# Helical minibinder recognition of the Pam3 plug gp18 domain

An asparagine in a surface loop gave this site its character, offering a polar amide right beside a patch of nonpolar side chains. It belonged to the target, a cyanophage baseplate Pam3 plug gp18 domain-containing protein from Halobacteriales, and the binder was an 86-residue helical miniprotein. Nothing was measured in a laboratory: the structures and the effect of each mutant were all computed.

Target sequence: MTVETIPIPTEKAKRKEPIRLETTELDAWPGHRFEIRFDWNGQLDRWVLRLTHVETGREFVRAPACLMREYALDPYVTFVLFDPANQAERVTPENLGDGVELGVFPGPGGGS

Starting binder: MEEFKEEFIRLWKELLKSKGEEAKRIKLEMHILKMRALRQMGKEEARELKKKASEFFKAANDYQEDRKLSIEEADRLFEEFLKALD

Modelled complex:
Amino acid sequence: MTVETIPIPTEKAKRKEPIRLETTELDAWPGHRFEIRFDWNGQLDRWVLRLTHVETGREFVRAPACLMREYALDPYVTFVLFDPANQAERVTPENLGDGVELGVFPGPGGGS
Amino acid sequence: MEEFKEEFIRLWKELLKSKGEEAKRIKLEMHILKMRALRQMGKEEARELKKKASEFFKAANDYQEDRKLSIEEADRLFEEFLKALD
């Protein structure tokens, strides 16, 4: 299975600042780009994750950022937030990008 | 569950040979495989697997990053994790 991790700017996360990333040259789905946004919602005390396929402009995901939840952008890719050390219980400003990582792997339509 | 066990064994062997970003990618594969195994289990079996997986992943990280844990202890926890797939 082709998997990759995407670096997240830890200083912006700690400051609860909006994070916007755009993928480049994913092995999981070559030739396509995805915009990744994290916005802190102080009322919910949570990050909100937004995932957009750049070429079509389609937003596939707008949901609370949870550990070990598959965020599918079918047929392209799936994103997941995980803690390789398995110590975190939730995604926080303190651990996003620093302990909690963003992974991506091929969606069901892309591997064959 | 035998197919999951075989793949976890392969991934553990590869993880022990790896470091840095490669190790992180292998850990991600193992976490994905764990999620898929959990979807095929009842609630009580899933609870036990989650517990053993948590102990194993912490031990694997402690061994690889700082050798805070022996390879023998990491292997022991891996075997306990595999048994939870039964």

That asparagine, the target's N86, lay against the binder's H31 and F57. Along the binder's second helix, L28, H31, I32 and M35 covered a patch that included the target's V3, M68, V80 and F82, while K24 and R39 formed salt bridges with the target's E101 and E70, respectively. The third helix reached the loop through F57 and N61. Every substitution was made in the binder, and each mutant was compared with the baseline, the best design up to that point.

## K34->F and F57->Y

With K34->F and F57->Y, the design ranked far worse. F34 packed on the target's M68, which lysine had only grazed, and Y57 kept phenylalanine's contact with N86. However, the binder's H31 lost N86 and its N61 lost A85, suggesting that the added bulk disturbed the fit along the target loop.

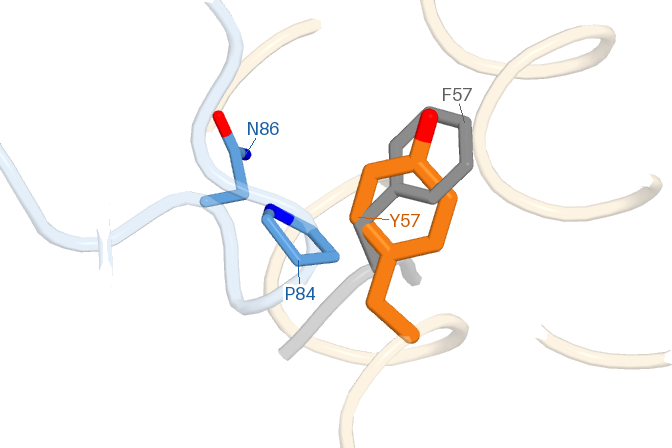
F57->Y near the target's P84 and N86, with the old side chain in gray, the new one in orange and target residues in blue. In every panel, a dashed line is a polar contact in that particular model; some don't hold up in repeat predictions, and the text doesn't count them.

## H31->Y, R36->K and K58->R

Computed binding went down for H31->Y, R36->K and K58->R. Y31 hydrogen-bonded to the backbone of the target's M68 and reached V80, but gave up histidine's packing on N86. The longer ring may have suited this position poorly. Positions 36 and 58 hardly met the target before or after.

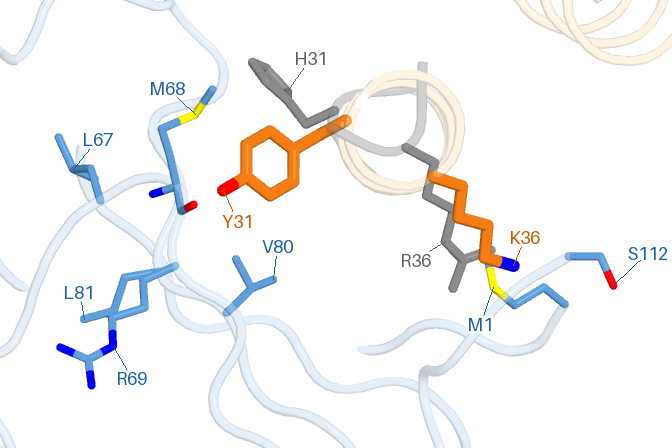
H31->Y and R36->K, with target residues including M1, M68 and V80.

## K27->V, E29->S and A53->Q

The mutant carrying K27->V, E29->S and A53->Q ranked worse. Valine scarcely reached the target's P84, where the long lysine chain had packed. S29 exchanged packing on the target's V3 for a hydrogen bond to the M1 backbone, and position 53 stayed peripheral. Shortening two contacting side chains may have cost more than the new bond returned.

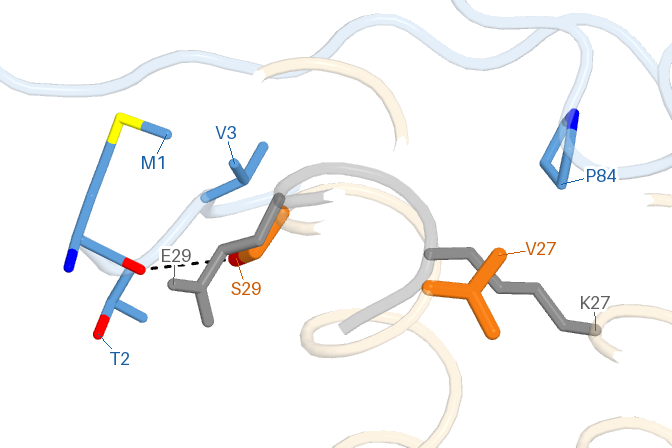
E29->S and K27->V beside the target's M1, T2, V3 and P84.

## R36->S and F57->H

R36->S and F57->H sent computed binding sharply down. Position 36 lost only a marginal contact, and H57 still packed on the target's N86. The binder's S54 and N61 gained hydrogen bonds to the loop, although H31 lost N86 and K24 lost T5. These mixed changes did not readily explain so large a fall.

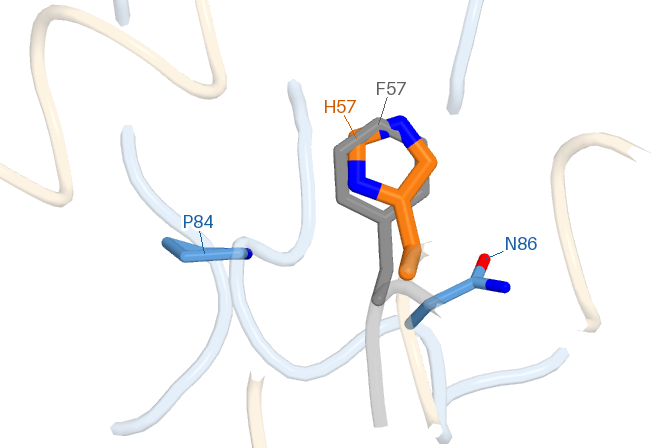
F57->H next to the target's P84 and N86.

## R25->Y and S54->E

Combining R25->Y with S54->E gave a design that ranked far worse, and no reliable bound arrangement emerged. R25 had packed on the target's V3, and S54 had brushed N86. A glutamate near the target's acidic E89 could have been repelled, but there were no dependable contacts to test that idea.

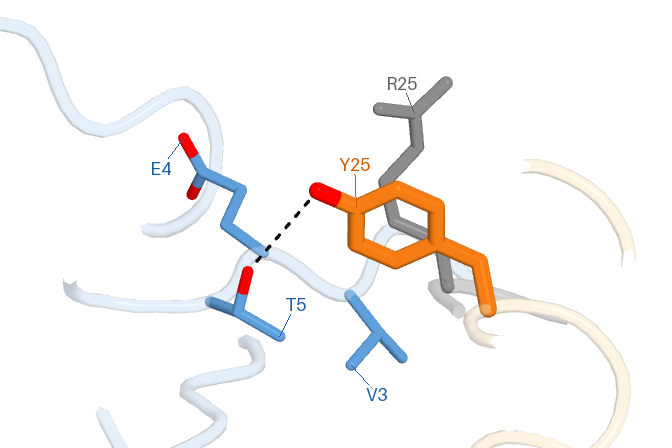
R25->Y with the target's V3, E4 and T5.

## E29->D and F57->H

For E29->D with F57->H, computed binding went down steeply, and the binder's placement was again uncertain. Both substitutions shrank side chains that had packed on the target, at V3 and N86 respectively. Every mutant lacking F57 had so far fared badly, though each had carried another change.

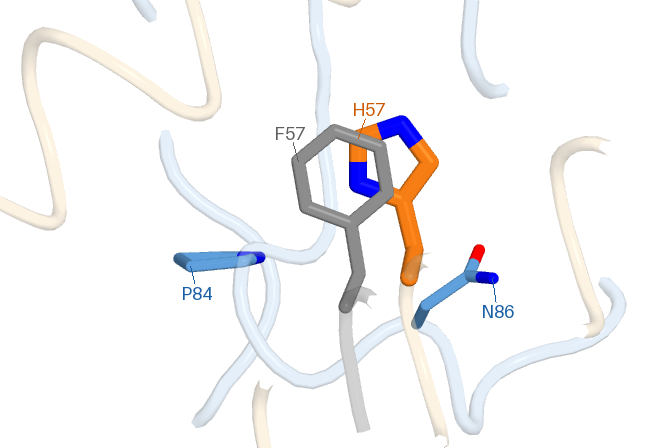
F57->H shown with the target's P84 and N86.

## M35->E and N61->H

The pair M35->E and N61->H ranked better and became the baseline. E35 kept methionine's contact with the target's M68 but left E70 and V80. H61 packed on A85 as asparagine had, and the binder's H31 gained P84. A ring at 61 may have settled the binder against the loop, but neither substitution was tested alone.

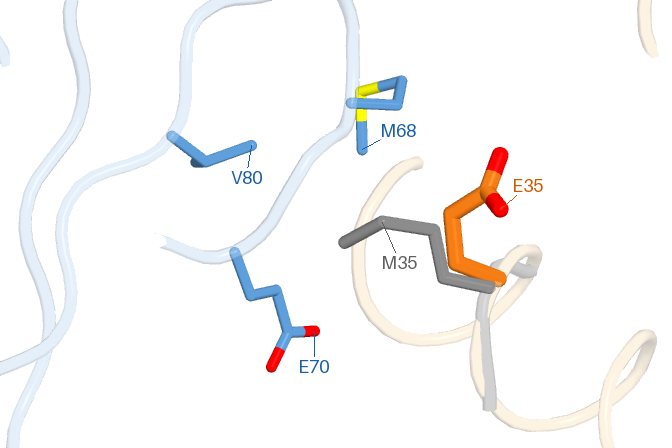
M35->E near the target's M68, E70 and V80.

## R25->S and S54->K

When R25->S and S54->K were introduced, computed binding went down. S25 replaced arginine's packing on the target's V3 and E4 with a hydrogen bond to the V3 backbone. K54 formed a salt bridge with the target's E89 but lost serine's bond to the N86 backbone. In this setting the new polar contacts apparently fell short of the old ones.

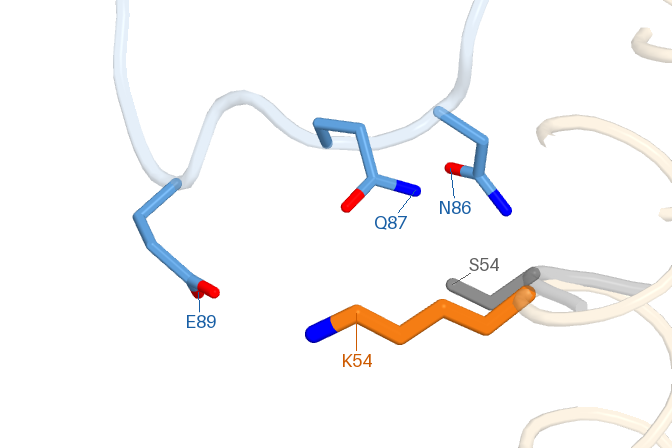
S54->K with the target's N86, Q87 and E89.

## R25->S, H31->L and S54->K

With R25->S, H31->L and S54->K together, computed binding went up, and all three were carried forward. This mutant differed from the previous one only by L31, so leucine made the difference in this background. It gave up histidine's hydrogen bonds to the backbone of the target's D83 and P84, yet still packed on M68, F82 and N86. A compact, nonpolar side chain probably suited the methionine and phenylalanine better than a polar ring had.

The binder's L28 also gained the target's M68 and V80. S25 again bonded to the V3 backbone, while K54 paired with E89, packed on Q87 and hydrogen-bonded to Q87 through its own backbone.

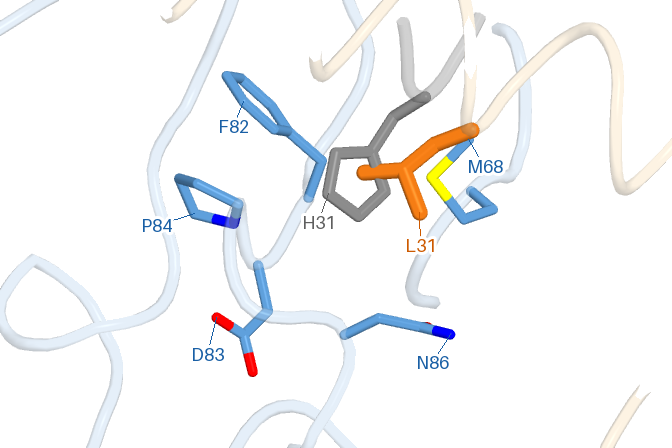
H31->L among the target's M68, F82, D83, P84 and N86.

## L31->M and H61->W

L31->M and H61->W produced a mutant that ranked much worse. Methionine lost leucine's contact with the target's F82, and tryptophan reached only the P84 and A85 that histidine already covered. The binder's K34 lost a hydrogen bond to N86, and K54 came away from Q87. New salt bridges from the binder's R36 and R39 to E70 did not offset what looked like a loosened hold on the loop.

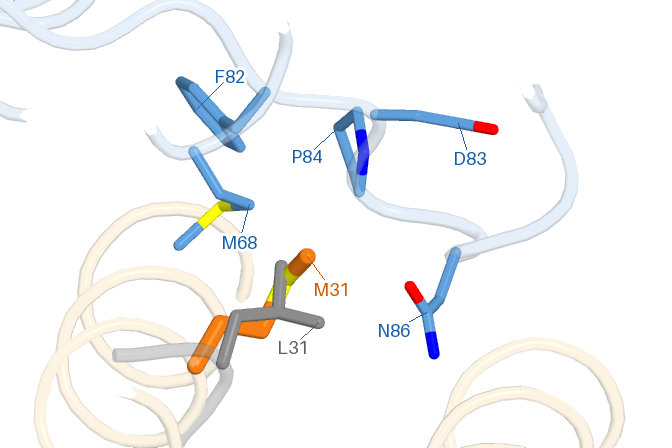
L31->M with the target's M68, F82, D83, P84 and N86.

## E21->N and L28->Y

Computed binding went up with E21->N and L28->Y, which made the new baseline. N21 packed on the target's V3, whereas glutamate had by then only grazed T5. Y28 kept leucine's contacts with M68, V80 and F82, traded V3 and F105 for M1, and hydrogen-bonded to E70. Tyrosine plausibly suited a nonpolar patch with an acidic rim, its ring covering the patch and its hydroxyl meeting the carboxylate. The gain could be assigned only to the pair.

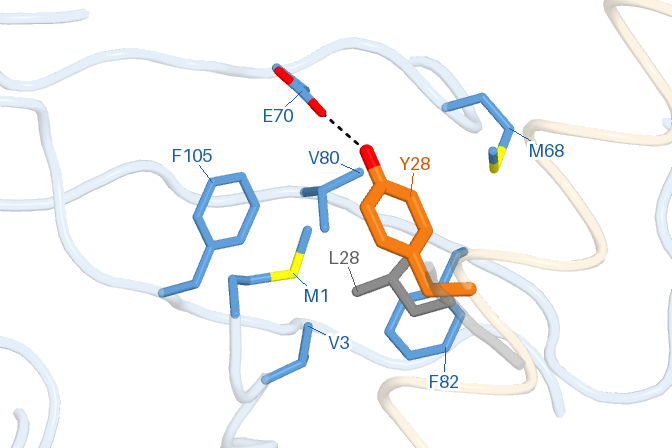
L28->Y amid the target's M1, V3, M68, E70, V80, F82 and F105.

## K54->R and K58->V

The design with K54->R and K58->V ranked far worse. R54 stayed on the target's Q87 and made a salt bridge with E89, which K54 no longer did in this baseline. V58 kept lysine's backbone hydrogen bond with A85 and its packing on Q87. The contacts left the result unexplained, although β-branched valine is generally less comfortable in a helix than lysine.

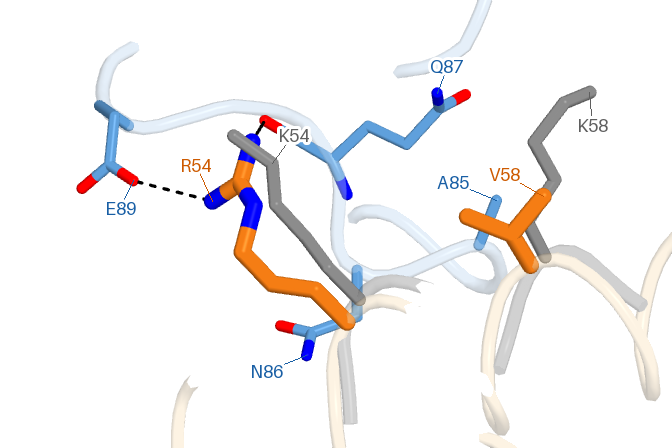
K54->R and K58->V along the target's A85, N86, Q87 and E89.

## N21->A and L31->V

After N21->A and L31->V, computed binding went a long way down. Alanine barely reached the target's V3, and valine held only M68, losing F82 and N86. The binder's K58 also lost its backbone bond with A85. Both new side chains seemed too short to fill the space left by the old ones.

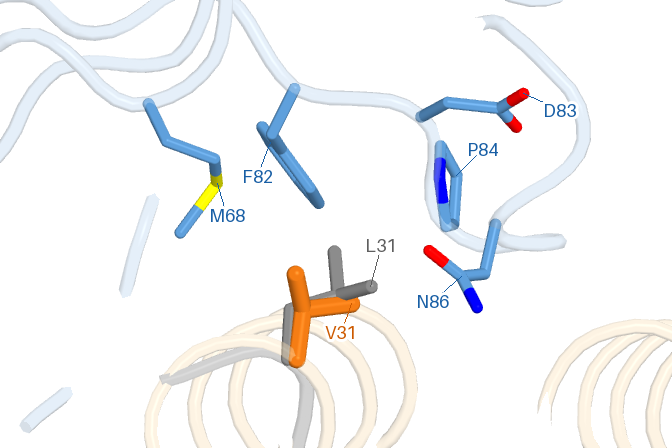
L31->V facing the target's M68, F82, D83, P84 and N86.

## N21->I and K34->M

N21->I with K34->M ranked worse. Isoleucine made only glancing contact with the target's V3, where asparagine had packed. Methionine resembled lysine in shape but lacked its amino group, and both the hydrogen bond to the target's N86 and most of the packing there disappeared. That amide probably favored a polar partner at position 34.

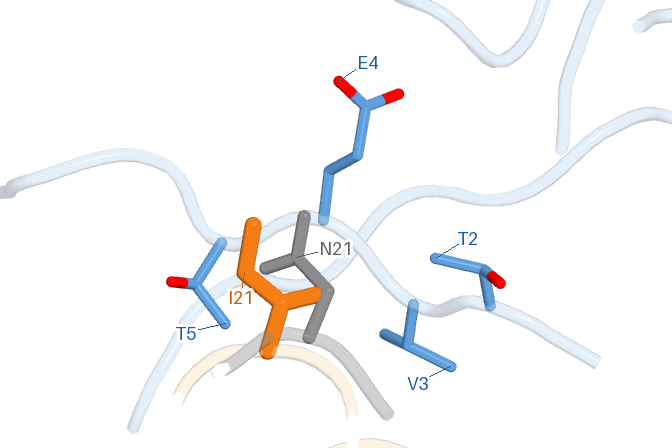
N21->I beside the target's T2, V3, E4 and T5.

## Y28->L and L31->Q

Computed binding went down under Y28->L and L31->Q. L28 regained the target's V3 and F105 but could not hydrogen-bond to E70. Q31 bonded to the D83 and P84 backbone, as histidine once had, and lost F82. This was consistent with nonpolar packing mattering more than backbone bonds at 31, though the change at 28 could have shared the cost.

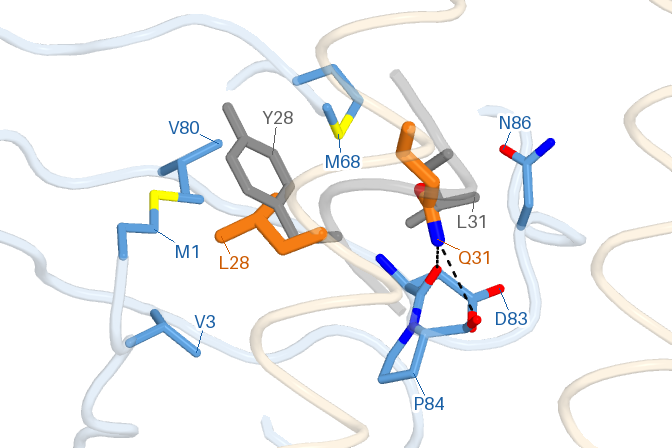
Y28->L and L31->Q with the target's M1, V3, M68, V80, D83, P84 and N86.

## K24->Q, L31->Q and K54->R

The triple mutant K24->Q, L31->Q and K54->R ranked worse. Q24 reduced the salt bridge with the target's E101 to a neutral hydrogen bond. Q31 bonded to the D83 backbone but left F82 and N86. R54 added a salt bridge with E89 and a bond to the Q87 backbone, apparently too little to compensate.

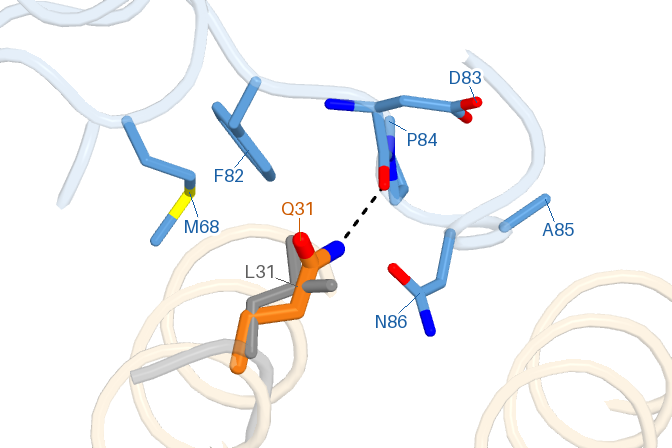
L31->Q near the target's M68, F82, D83, P84, A85 and N86.

## Y28->L, K54->S and A74->V

Y28->L, K54->S and A74->V brought computed binding down sharply. The bond from position 28 to the target's E70 vanished again, and S54 hydrogen-bonded to Q87 without lysine's packing on it. Position 74, in the binder's fourth helix, made no lasting target contact as either residue, so any effect there was presumably indirect.

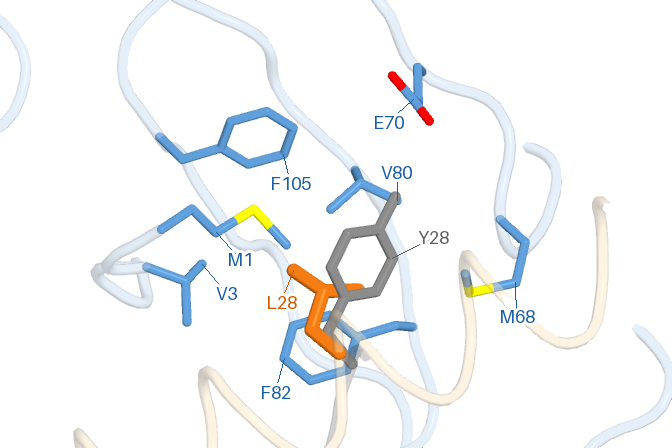
Y28->L among the target's M1, V3, M68, E70, V80, F82 and F105.

## K34->S and K54->R

With K34->S and K54->R, the mutant ranked worse. Serine was polar but evidently too short to reach the target's N86, so lysine's hydrogen bond and packing were both lost. R54 once more engaged Q87 and E89, and once more that salt bridge came without an overall gain.

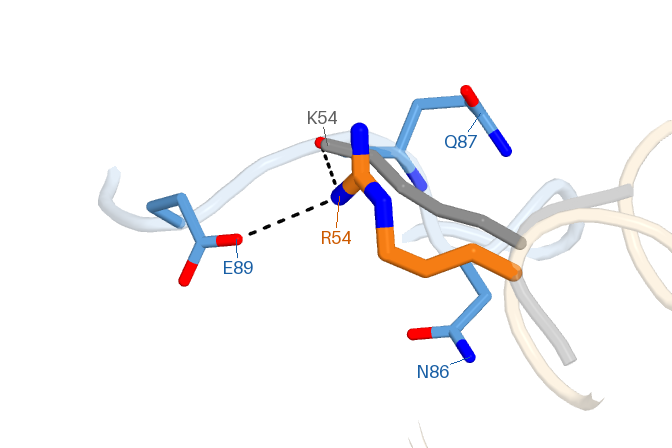
K54->R with the target's N86, Q87 and E89.

## K34->Y and F57->D

Computed binding went far down for K34->Y and F57->D, and the complex could not be modelled with confidence. Both original side chains had rested on the target's N86. Putting a bulky ring in place of the flexible lysine, and a small acid in place of phenylalanine, probably dismantled that contact, although no dependable structure showed how.

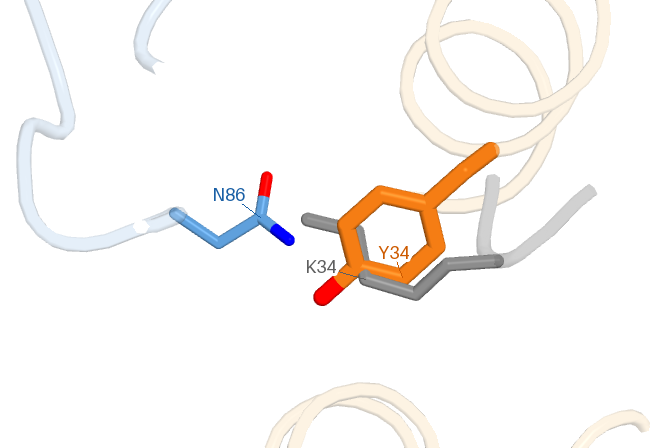
K34->Y beside the target's N86.

## The resulting design

The best design carried E21->N, R25->S, L28->Y, H31->L, M35->E, S54->K and N61->H. It ranked far better than the starting binder, and its interface was predicted with confidence.

Final binder: MEEFKEEFIRLWKELLKSKGNEAKSIKYEMLILKERALRQMGKEEARELKKKAKEFFKAAHDYQEDRKLSIEEADRLFEEFLKALD

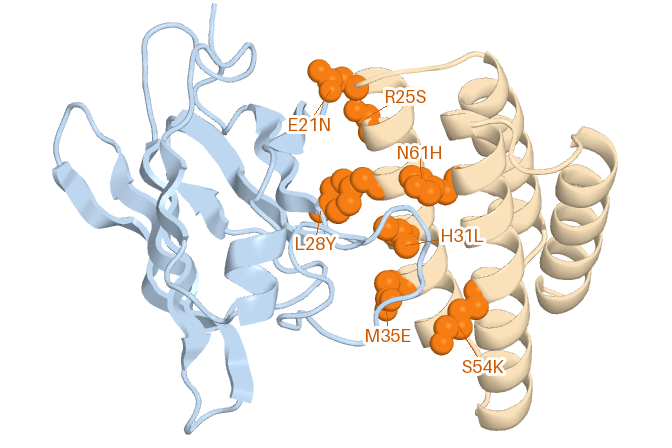
The whole final complex, with the target in pale blue, the binder in pale orange and side chains that differ from the start as orange spheres.

## What the target wanted from a binder

The predictions favored nonpolar cover for the target's M68, V80 and F82. Leucine at binder position 31 had the clearest support, being long enough to span M68, F82 and N86 without bringing a polar group between them. Tyrosine at 28 added a ring for the patch and a hydroxyl for the target's E70.

Along the target's P84 to Q87 loop, the favored arrangement surrounded N86 with L31, F57 and a long hydrogen-bond donor, K34. The binder's K27 and H61 packed on P84, H61 and K58 met A85, and K54 and K58 lay along Q87. At the other edge, K24 supplied a positive charge for the target's E101, while the small polar N21 and S25 fitted against V3.

The predictions disfavored mutants that shortened position 31 or made it polar or bulkier, replaced K34 or F57, or put tryptophan at 61 or valine at 58. Because these substitutions came in combinations, each warning was provisional. Extra salt bridges to the target's E70 or E89 appeared repeatedly in mutants that ranked worse, so the predictions gave little reason to pursue them at the expense of close packing on the patch and the loop.